# Side-chain swaps in a minibinder against an SseB domain protein

The target is an SseB protein N-terminal domain-containing protein from Desulfuromonadaceae, possibly just one domain of it. Its site combines an acidic loop, a nonpolar stretch and a proline-rich patch, faced by three strands and nearby loops of an 86-residue minibinder.

Target sequence: MSQLDQALEACLQDPTKQEDYYRLILNSDFYIPLQEDDSETPMKERDEVLPLIVQNEEKPYLLLFDSEERLNEWAKQPTHFAILTGLAAADLSPPALHWAVNLGGKFVKEFVPDEIAHLKELATEEEPSD

Starting binder: SNYKIIQMKLDVEIDGKKYLILAYAVGDEVSLLKMSLKGKKRPEVEEVAERLIEILKEFVETDEEELVKEAEINGRKVRVRARKRQ

The predicted pose of the binder on its target:
Amino acid sequence: MSQLDQALEACLQDPTKQEDYYRLILNSDFYIPLQEDDSETPMKERDEVLPLIVQNEEKPYLLLFDSEERLNEWAKQPTHFAILTGLAAADLSPPALHWAVNLGGKFVKEFVPDEIAHLKELATEEEPSD
Amino acid sequence: SNYKIIQMKLDVEIDGKKYLILAYAVGDEVSLLKMSLKGKKRPEVEEVAERLIEILKEFVETDEEELVKEAEINGRKVRVRARKRQ
Repeated sequence: MSQLDQALEACLQDPTKQEDYYRLILNSDFYIPLQEDDSETPMKERDEVLPLIVQNEEKPYLLLFDSEERLNEWAKQPTHFAILTGLAAADLSPPALHWAVNLGGKFVKEFVPDEIAHLKELATEEEPSD
Repeated sequence: SNYKIIQMKLDVEIDGKKYLILAYAVGDEVSLLKMSLKGKKRPEVEEVAERLIEILKEFVETDEEELVKEAEINGRKVRVRARKRQ
């Protein structure tokens, strides 16, 4: 059971811990699966890579896993990925994008666009003045 | 009542530099991924993004599976190849 699983379970039992969960998300590293293509260039050598976006019920989902093992369990095979913090993932997310964190596991968390917007707001409130 | 999501893969060239951009349309809205997944900022893409979105909104309404367009946007030479994905 990961730190994110424990934090999610805690905030489901105690709503006052929801902000702690969101801050943990922002500061955590996520493994994000990449789209495969026909390029002969190895993925590690490319300057530009695209995330896999899964469509579900007319909604686009970015997939975030808190470990390579969880990503591979979901994908059923070794899969290329990028590693981003939750902050970086929020920064790249346009308004209509959803997240699915740890999809296929017991502690899956879906973020709707309004939640992702809230993550972005939390990040700006925490940035210290230089 | 049922809105289809149209994913689009864009090969964009701005002043000779090449970018790969993922876009999708949900209803009337078109969105672009704002940065490289390798953490690189793409200020050139951000500078032309509004015009790219306008081009893609028109493209989404066509039956064409591919669009190639050249334009001058904010003083930059831009070439776009957009392809719809199922």

All structures and effects here come from prediction, not measurement, and real binding may differ. Each variant makes swaps in the current lead, the best binder so far, beginning with the starting sequence.

## The binder's N-terminal loop and strands

Variant 1 combines Y3R and K40H. Binder Y3 makes a backbone hydrogen bond to target E58, and K40 grazes target D47. Flag on this pair: possible no-op for predicted affinity. R3 only brushes E58 and H40 has no lasting contact, while binder L37 picks up target A82. Neither old side chain seems essential, and the lead is unchanged.

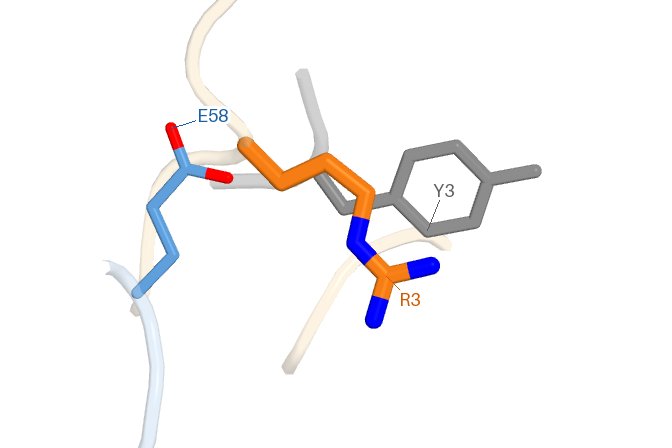
Y3R beside target E58, with the old side chain gray, the new one orange and target residues blue. Only one of the repeated predictions is pictured each time, with dashes for its possible hydrogen bonds; only those that persist from model to model count as bonds in the text.

Variant 2 carries Q7V and L20I. Binder Q7 hydrogen-bonds to the backbone of target I53, and L20 rests on target E48 and L50. With both tried, binding drops, per model. No reliable pose emerges. Valine cannot make glutamine's side-chain hydrogen bond, but either swap could be responsible.

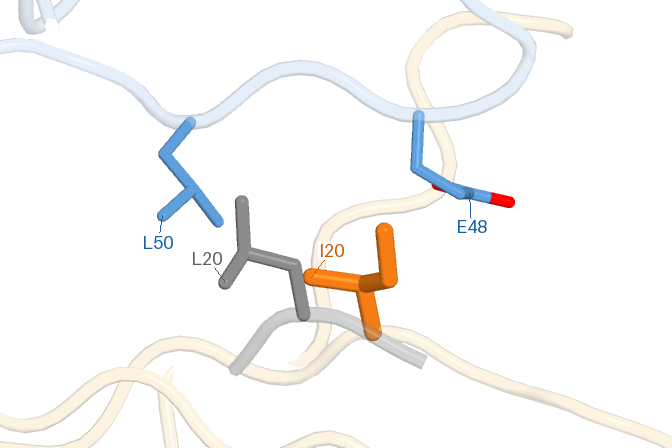
L20I with target E48 and L50.

Variant 3 makes L20I alone, again replacing the leucine against target E48 and L50. This binder is predicted to engage the target less tightly than the current lead does. Its placement is uncertain. Isoleucine is similarly nonpolar, so shape is the likely issue: it branches right next to the backbone.

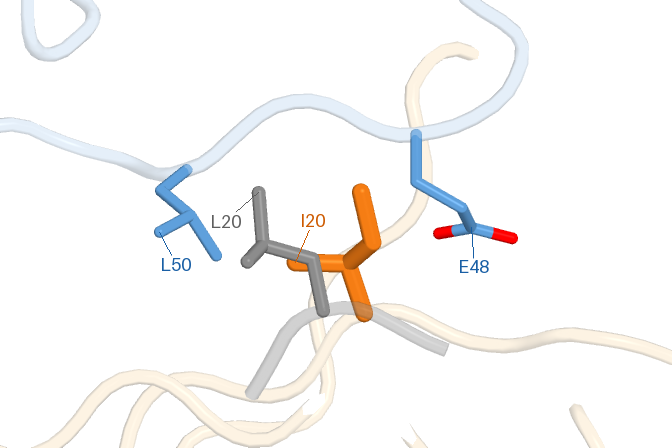
The L20I swap near target E48 and L50.

Variant 4 is L32I, on the third strand, where leucine just reaches target P94. The modelled interaction is essentially unaffected. Isoleucine stays equally peripheral, which probably explains the tolerance. Binder S31 gains a hydrogen bond to the backbone of target P95, but the swap is not kept.

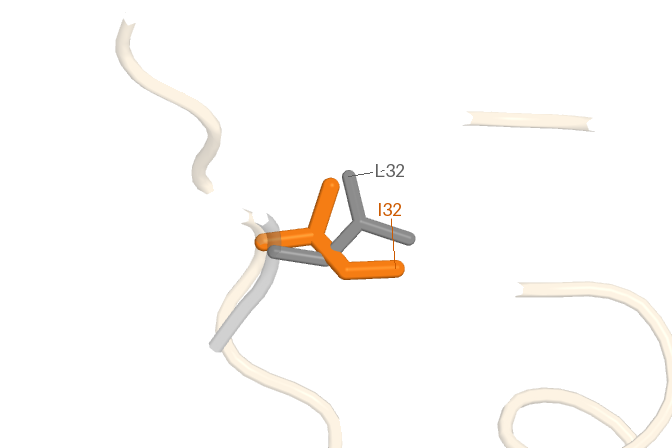
L32I, with no target residue near enough to draw.

Variant 5 pairs L20T with V26A on the second strand. L20 lies against target E48 and L50, while V26 skims target E58, P60 and A96. Flag on these swaps: possible loss of predicted affinity. The complex is not confidently placed. Threonine branches as isoleucine does and may share its problem, though V26A could contribute.

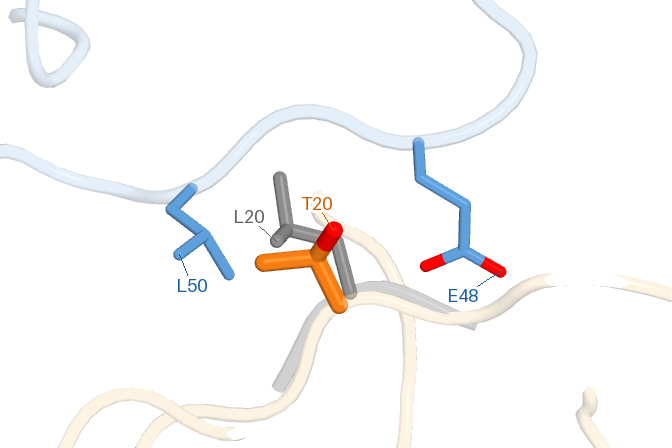
L20T with target E48 and L50.

## The target's acidic loop and neighboring nonpolar surface

Variant 6 puts K38P and K40E in the loop after the binder's third strand. K38 hydrogen-bonds to the backbone of target K44 and R46 and touches V49; K40 grazes target D47. Trying them lowers binding, per model. No dependable pose results. Proline removes a hydrogen-bond donor and glutamate adds negative charge near an acidic surface, so either might hurt.

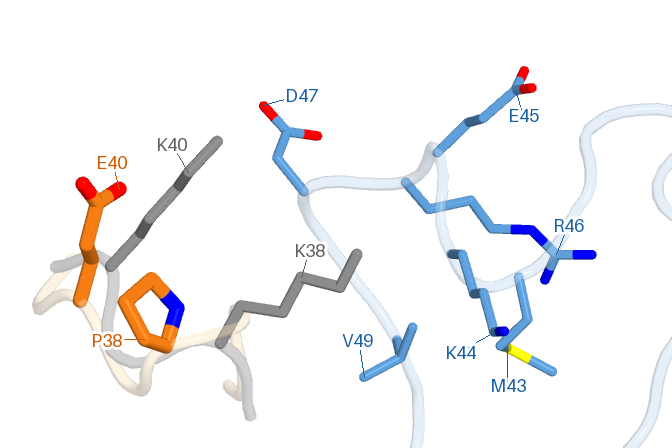
K38P and K40E beside target M43 through D47 and V49.

Variant 7 combines L22A and Y24F. Binder L22 covers target L50, P51 and I53, and Y24 covers target P60, P94 and L97. This binder is expected to engage about as tightly as the current lead, which stays. A22 retains only L50, while F24 keeps the tyrosine's partners and adds target A96. The hydroxyl looks dispensable, although the swaps could offset each other.

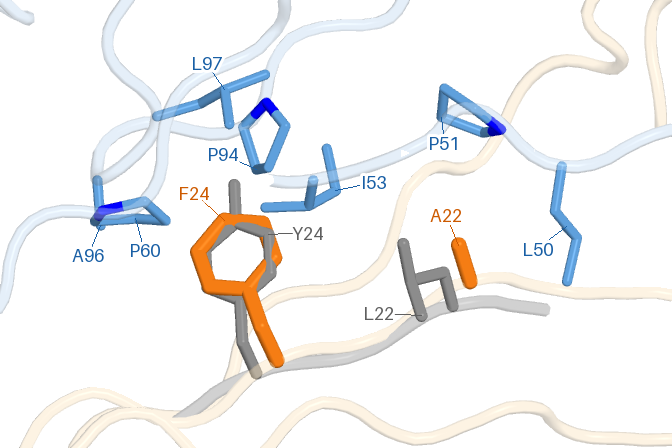
L22A and Y24F among target L50, P51, I53, P60, P94, A96 and L97.

Variant 8 carries Q7H and R42W. Q7 bonds to the backbone of target I53, and R42 forms a salt bridge with target E48. The predicted interaction suffers. Without a trustworthy pose, the cause is a guess: histidine may miss glutamine's bonding geometry, and tryptophan cannot form a salt bridge.

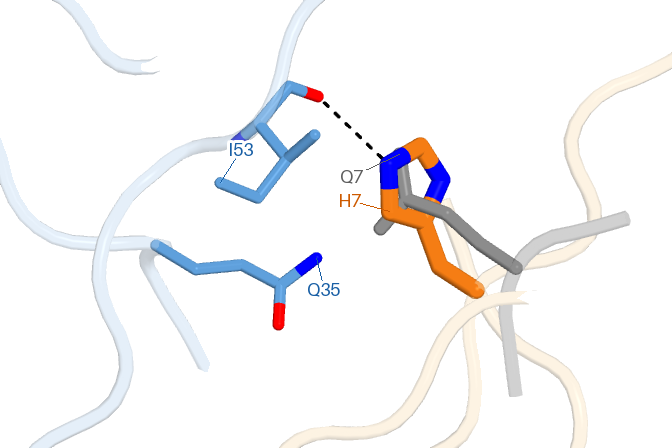
Q7H with target Q35 and I53.

Variant 9 is S36T, at a loop serine that lightly contacts target D47 and E48. Flag on S36T: possible large gain in predicted affinity. It becomes the current lead. Threonine sits against both residues. Binder Q7 gains a hydrogen bond to target Q35, K9 a salt bridge to target D38, and Y19 contact with target E48, while binder L20 and L37 shed some packing. The added methyl may fill a gap and steady the loop, adjusting the wider fit.

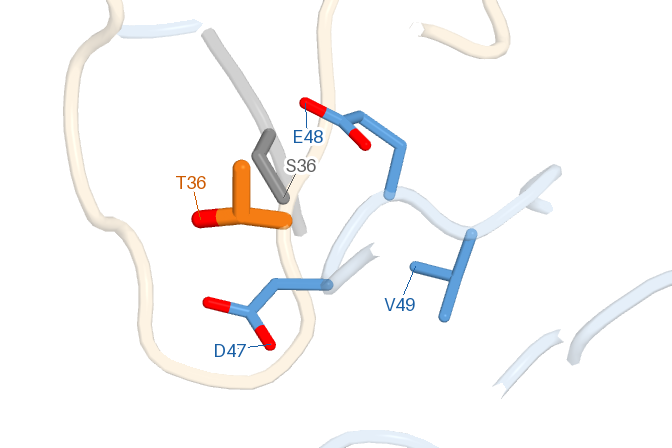
S36T with target D47, E48 and V49.

## Charged contacts around the rim

Variant 10 pairs K18L with K41Q. In the current lead, K18 leans on target T41 and K41 forms a salt bridge with target D91. With these tried, binding falls sharply, per model. No clear pose is found. Removing two positive charges plausibly weakens attraction to this acidic target.

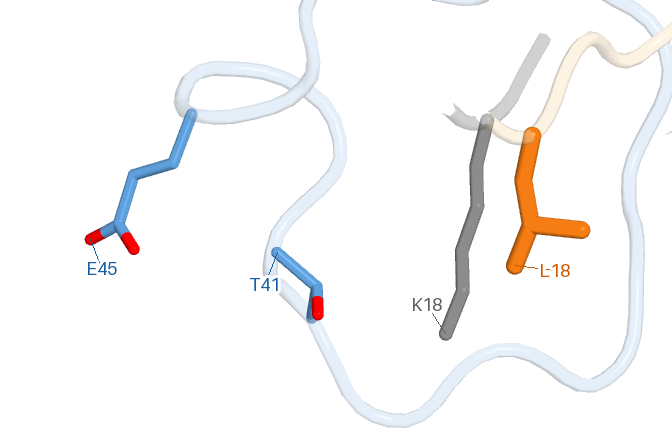
K18L with target T41 and E45.

Variant 11 carries Y24V and R42Y. The Y24 ring lies on target P60, P94 and L97, and R42 pairs with target D47 and E48. This binder is predicted to engage far less tightly than the current lead. Its position is unresolved. Valine may be too short to span the patch, and tyrosine lacks arginine's charge.

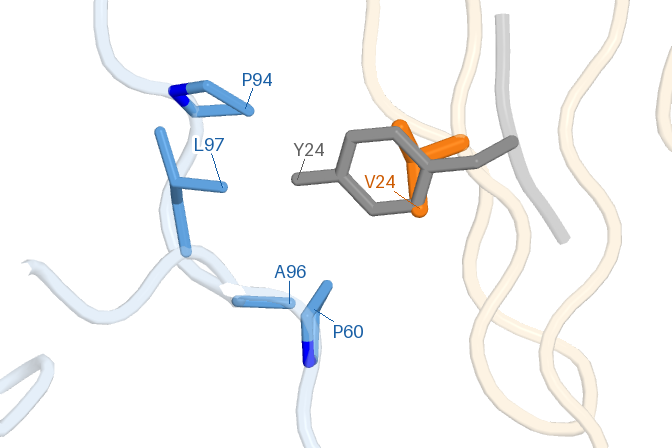
Y24V with target P60, P94, A96 and L97.

Variant 12 combines L37F and R42K. L37 shares a backbone hydrogen bond with target D47 and touches V49 and A82; R42 bridges target D47 and E48. The computed interaction suffers. F37 keeps those contacts and adds packing on target M43 and D47, but K42 only brushes E48. Binder Q7 loses target Q35, and binder Y24 and L33 lose target L97. Lysine may be a poor substitute for arginine's broad, forked tip, though F37 could also shift the fit.

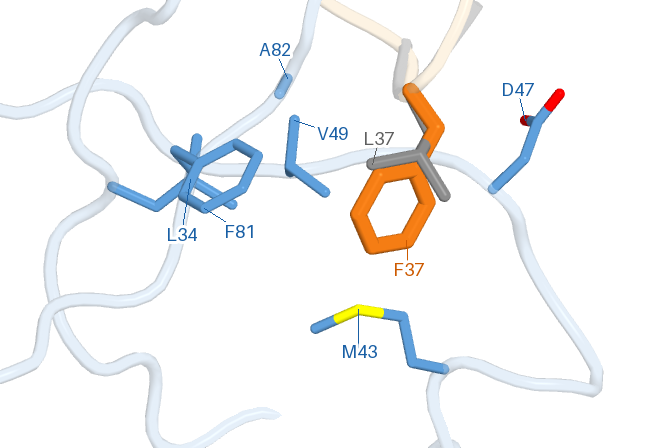
L37F among target L34, M43, D47, V49, F81 and A82.

Variant 13 carries K4R and K9M. K4 skims target Q55, while K9 forms a salt bridge with target D38 and lies along L50. Flag on this pair: possible large loss of predicted affinity. There is no reliable pose. Methionine offers similar length without the charge, making K9M the likelier, though unisolated, cause.

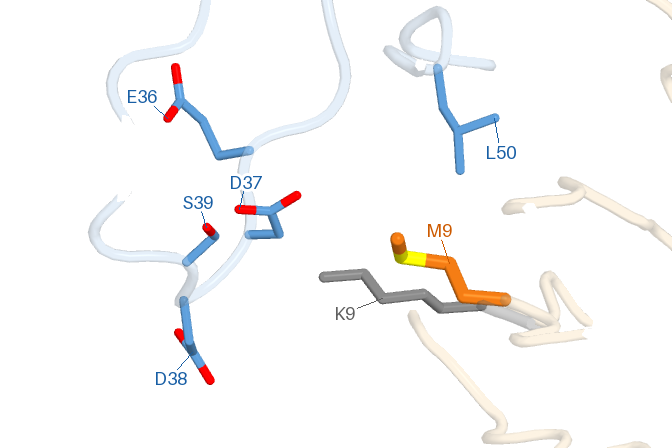
K9M with target E36, D37, D38, S39 and L50.

Variant 14 is G39A, at a loop glycine in faint contact with target L84. Trying it cuts binding steeply, per model. Alanine finds no stable partner, and binder K9, L20 and L33 lose target D38, R46 and L97, respectively. Such scattered losses suggest that the loop needs a backbone shape glycine adopts more easily.

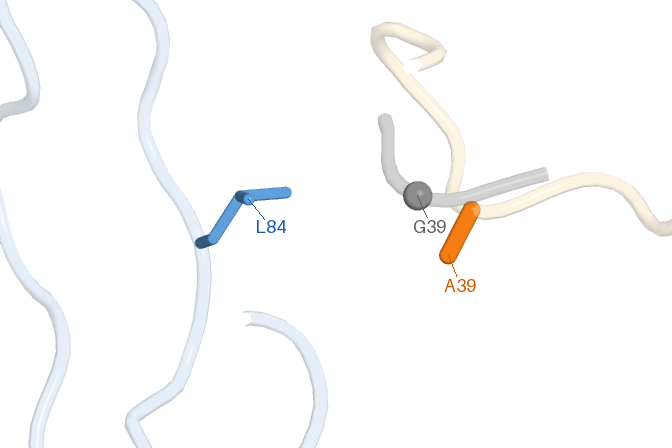
G39A beside target L84.

## The binder's central strands and flanking loops

Variant 15 combines Y3N and L20R. Y3 has a backbone hydrogen bond to target E58, and L20 now touches target S39, R46 and L50. This binder is predicted to engage more tightly than the current lead, and replaces it. N3 keeps the bond and settles against E58. R20 retains L50 and forms salt bridges with target D37 and D38, though binder L33 loses target L97. Arginine's long stem and charged tip seem suited to this mixed surface, but N3 may share the credit.

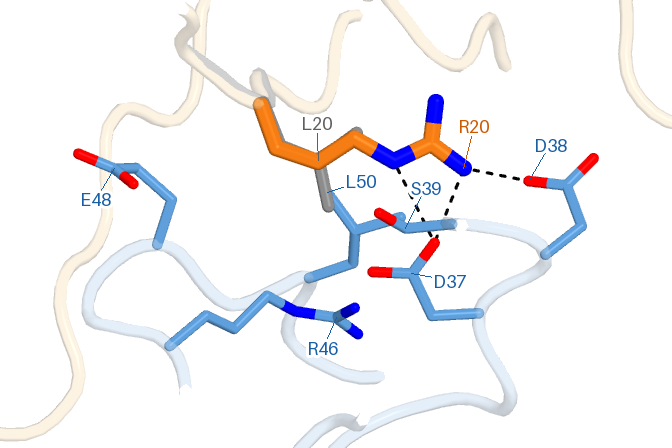
L20R among target D37, D38, S39, R46, E48 and L50.

Variant 16 carries S1Y and R20K. S1 has no lasting target contact, while R20 holds target D37, D38 and L50. The modelled interaction suffers greatly. Y1 also finds no partner, and K20 keeps only L50. Binder L22 gains target I53, but V26 loses target P60 and M35 loses target V49. The missing salt bridges suggest that position 20 needs arginine's reach and geometry to use a positive charge.

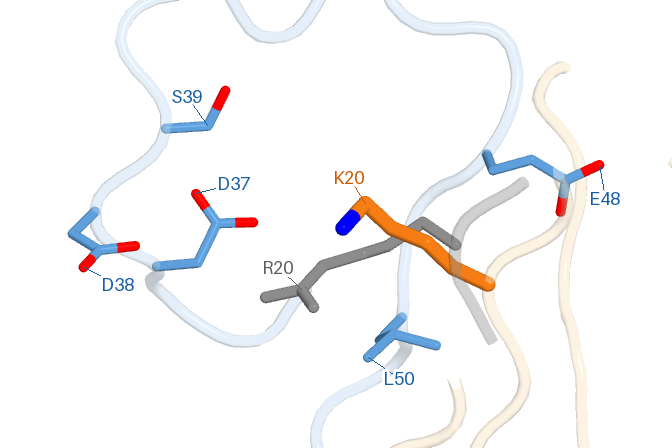
R20K with target D37, D38, S39, E48 and L50.

Variant 17 is M35L. This third-strand methionine nestles among target I32, V49, P51, L84 and L92 and shares a backbone hydrogen bond with V49. Flag on M35L: possible large loss of predicted affinity. Leucine keeps only P51 and L84. Binder R20 also loses target D38, although L22 gains target I53. The pocket probably suits a flexible, unbranched chain.

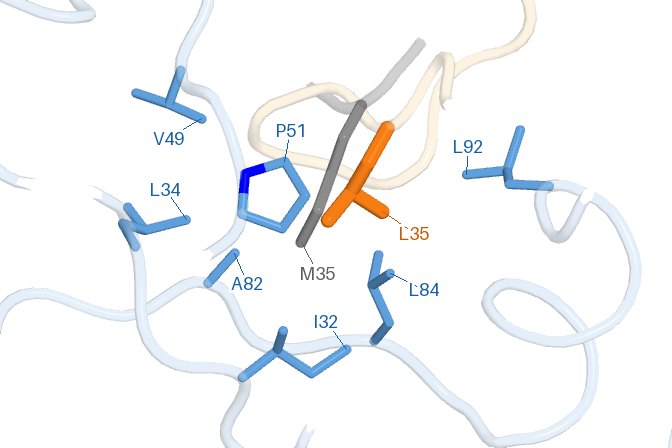
M35L among target I32, V49, P51, L84 and L92.

Variant 18 pairs S31E with L37K. S31 rests on target P94; L37 touches target V49 and bonds backbone to backbone with D47. With both tried, binding rises, per model, and this becomes the current lead. E31 spreads over target P94, P95 and A96, hydrogen-bonding to the A96 backbone. K37 keeps leucine's contacts and adds bonds to the backbone of target M43, K44 and R46, plausibly capping a helix end. Binder N3 gains bonds to target Q55 and E58, while Y24 loses target P94. Either swap could drive the gain.

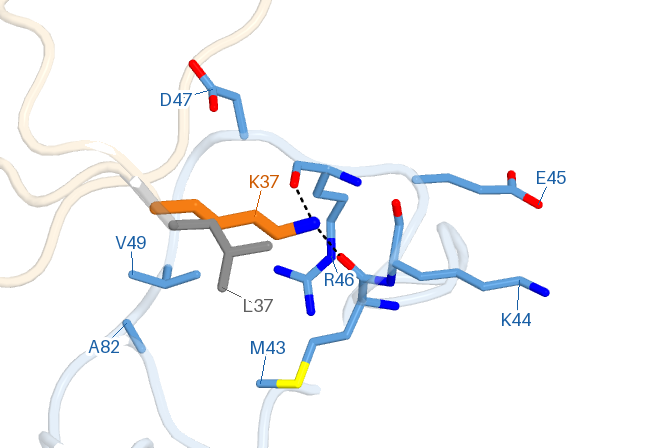
L37K with target M43 through D47, V49 and A82.

Variant 19 carries N3D and L22I. N3 hydrogen-bonds to target Q55 and E58, and L22 sits on target P51. This binder is expected to engage far less tightly than the current lead. D3 has no lasting contact and I22 shifts to target L50. Binder I5 loses its bond to target Q55, and Y24 and L33 lose target L97 and I53, respectively. Repulsion between D3 and target E58 is plausible, as is a poor fit for isoleucine.

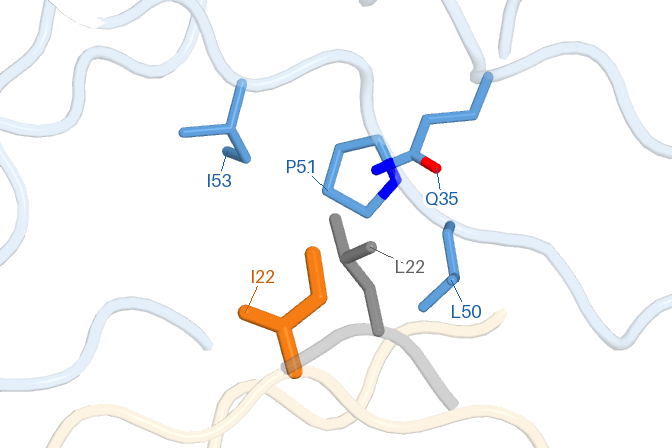
L22I with target Q35, L50, P51 and I53.

## The whole interface

The best design is variant 18, carrying Y3N, L20R, S31E, S36T and L37K. It is predicted to bind far better than the start, with a confidently modelled interface.

Final binder: SNNKIIQMKLDVEIDGKKYRILAYAVGDEVELLKMTKKGKKRPEVEEVAERLIEILKEFVETDEEELVKEAEINGRKVRVRARKRQ

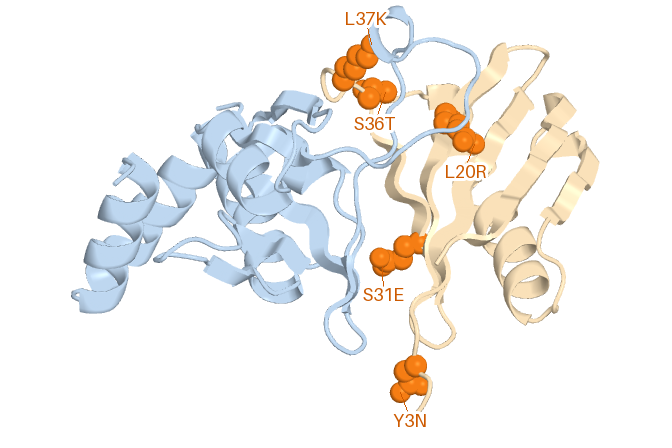
The final complex, with the target pale blue, the binder pale orange and side chains that differ from the start as orange spheres.

The predictions favor a nonpolar center, with binder M35 in the pocket around target V49, P51 and L92, L33 alongside, and an aromatic ring at binder position 24. In the adjoining binder loop, they favor threonine at 36 and glycine at 39, both supported by single swaps.

Around that center, they favor arginine at binder positions 20 and 42 facing the acidic loop, and lysine at 9 and 41. Binder N3, Q7, E31 and K37 supply hydrogen bonds, largely to the target's backbone. These preferences come from paired swaps and are less certain.

The predictions argue against leucine at binder position 35, alanine at 39 and branching next to the backbone at 20. More tentatively, they disfavor removing salt-bridging charges, replacing either arginine with lysine, or placing acidic side chains beside target D47 or E58.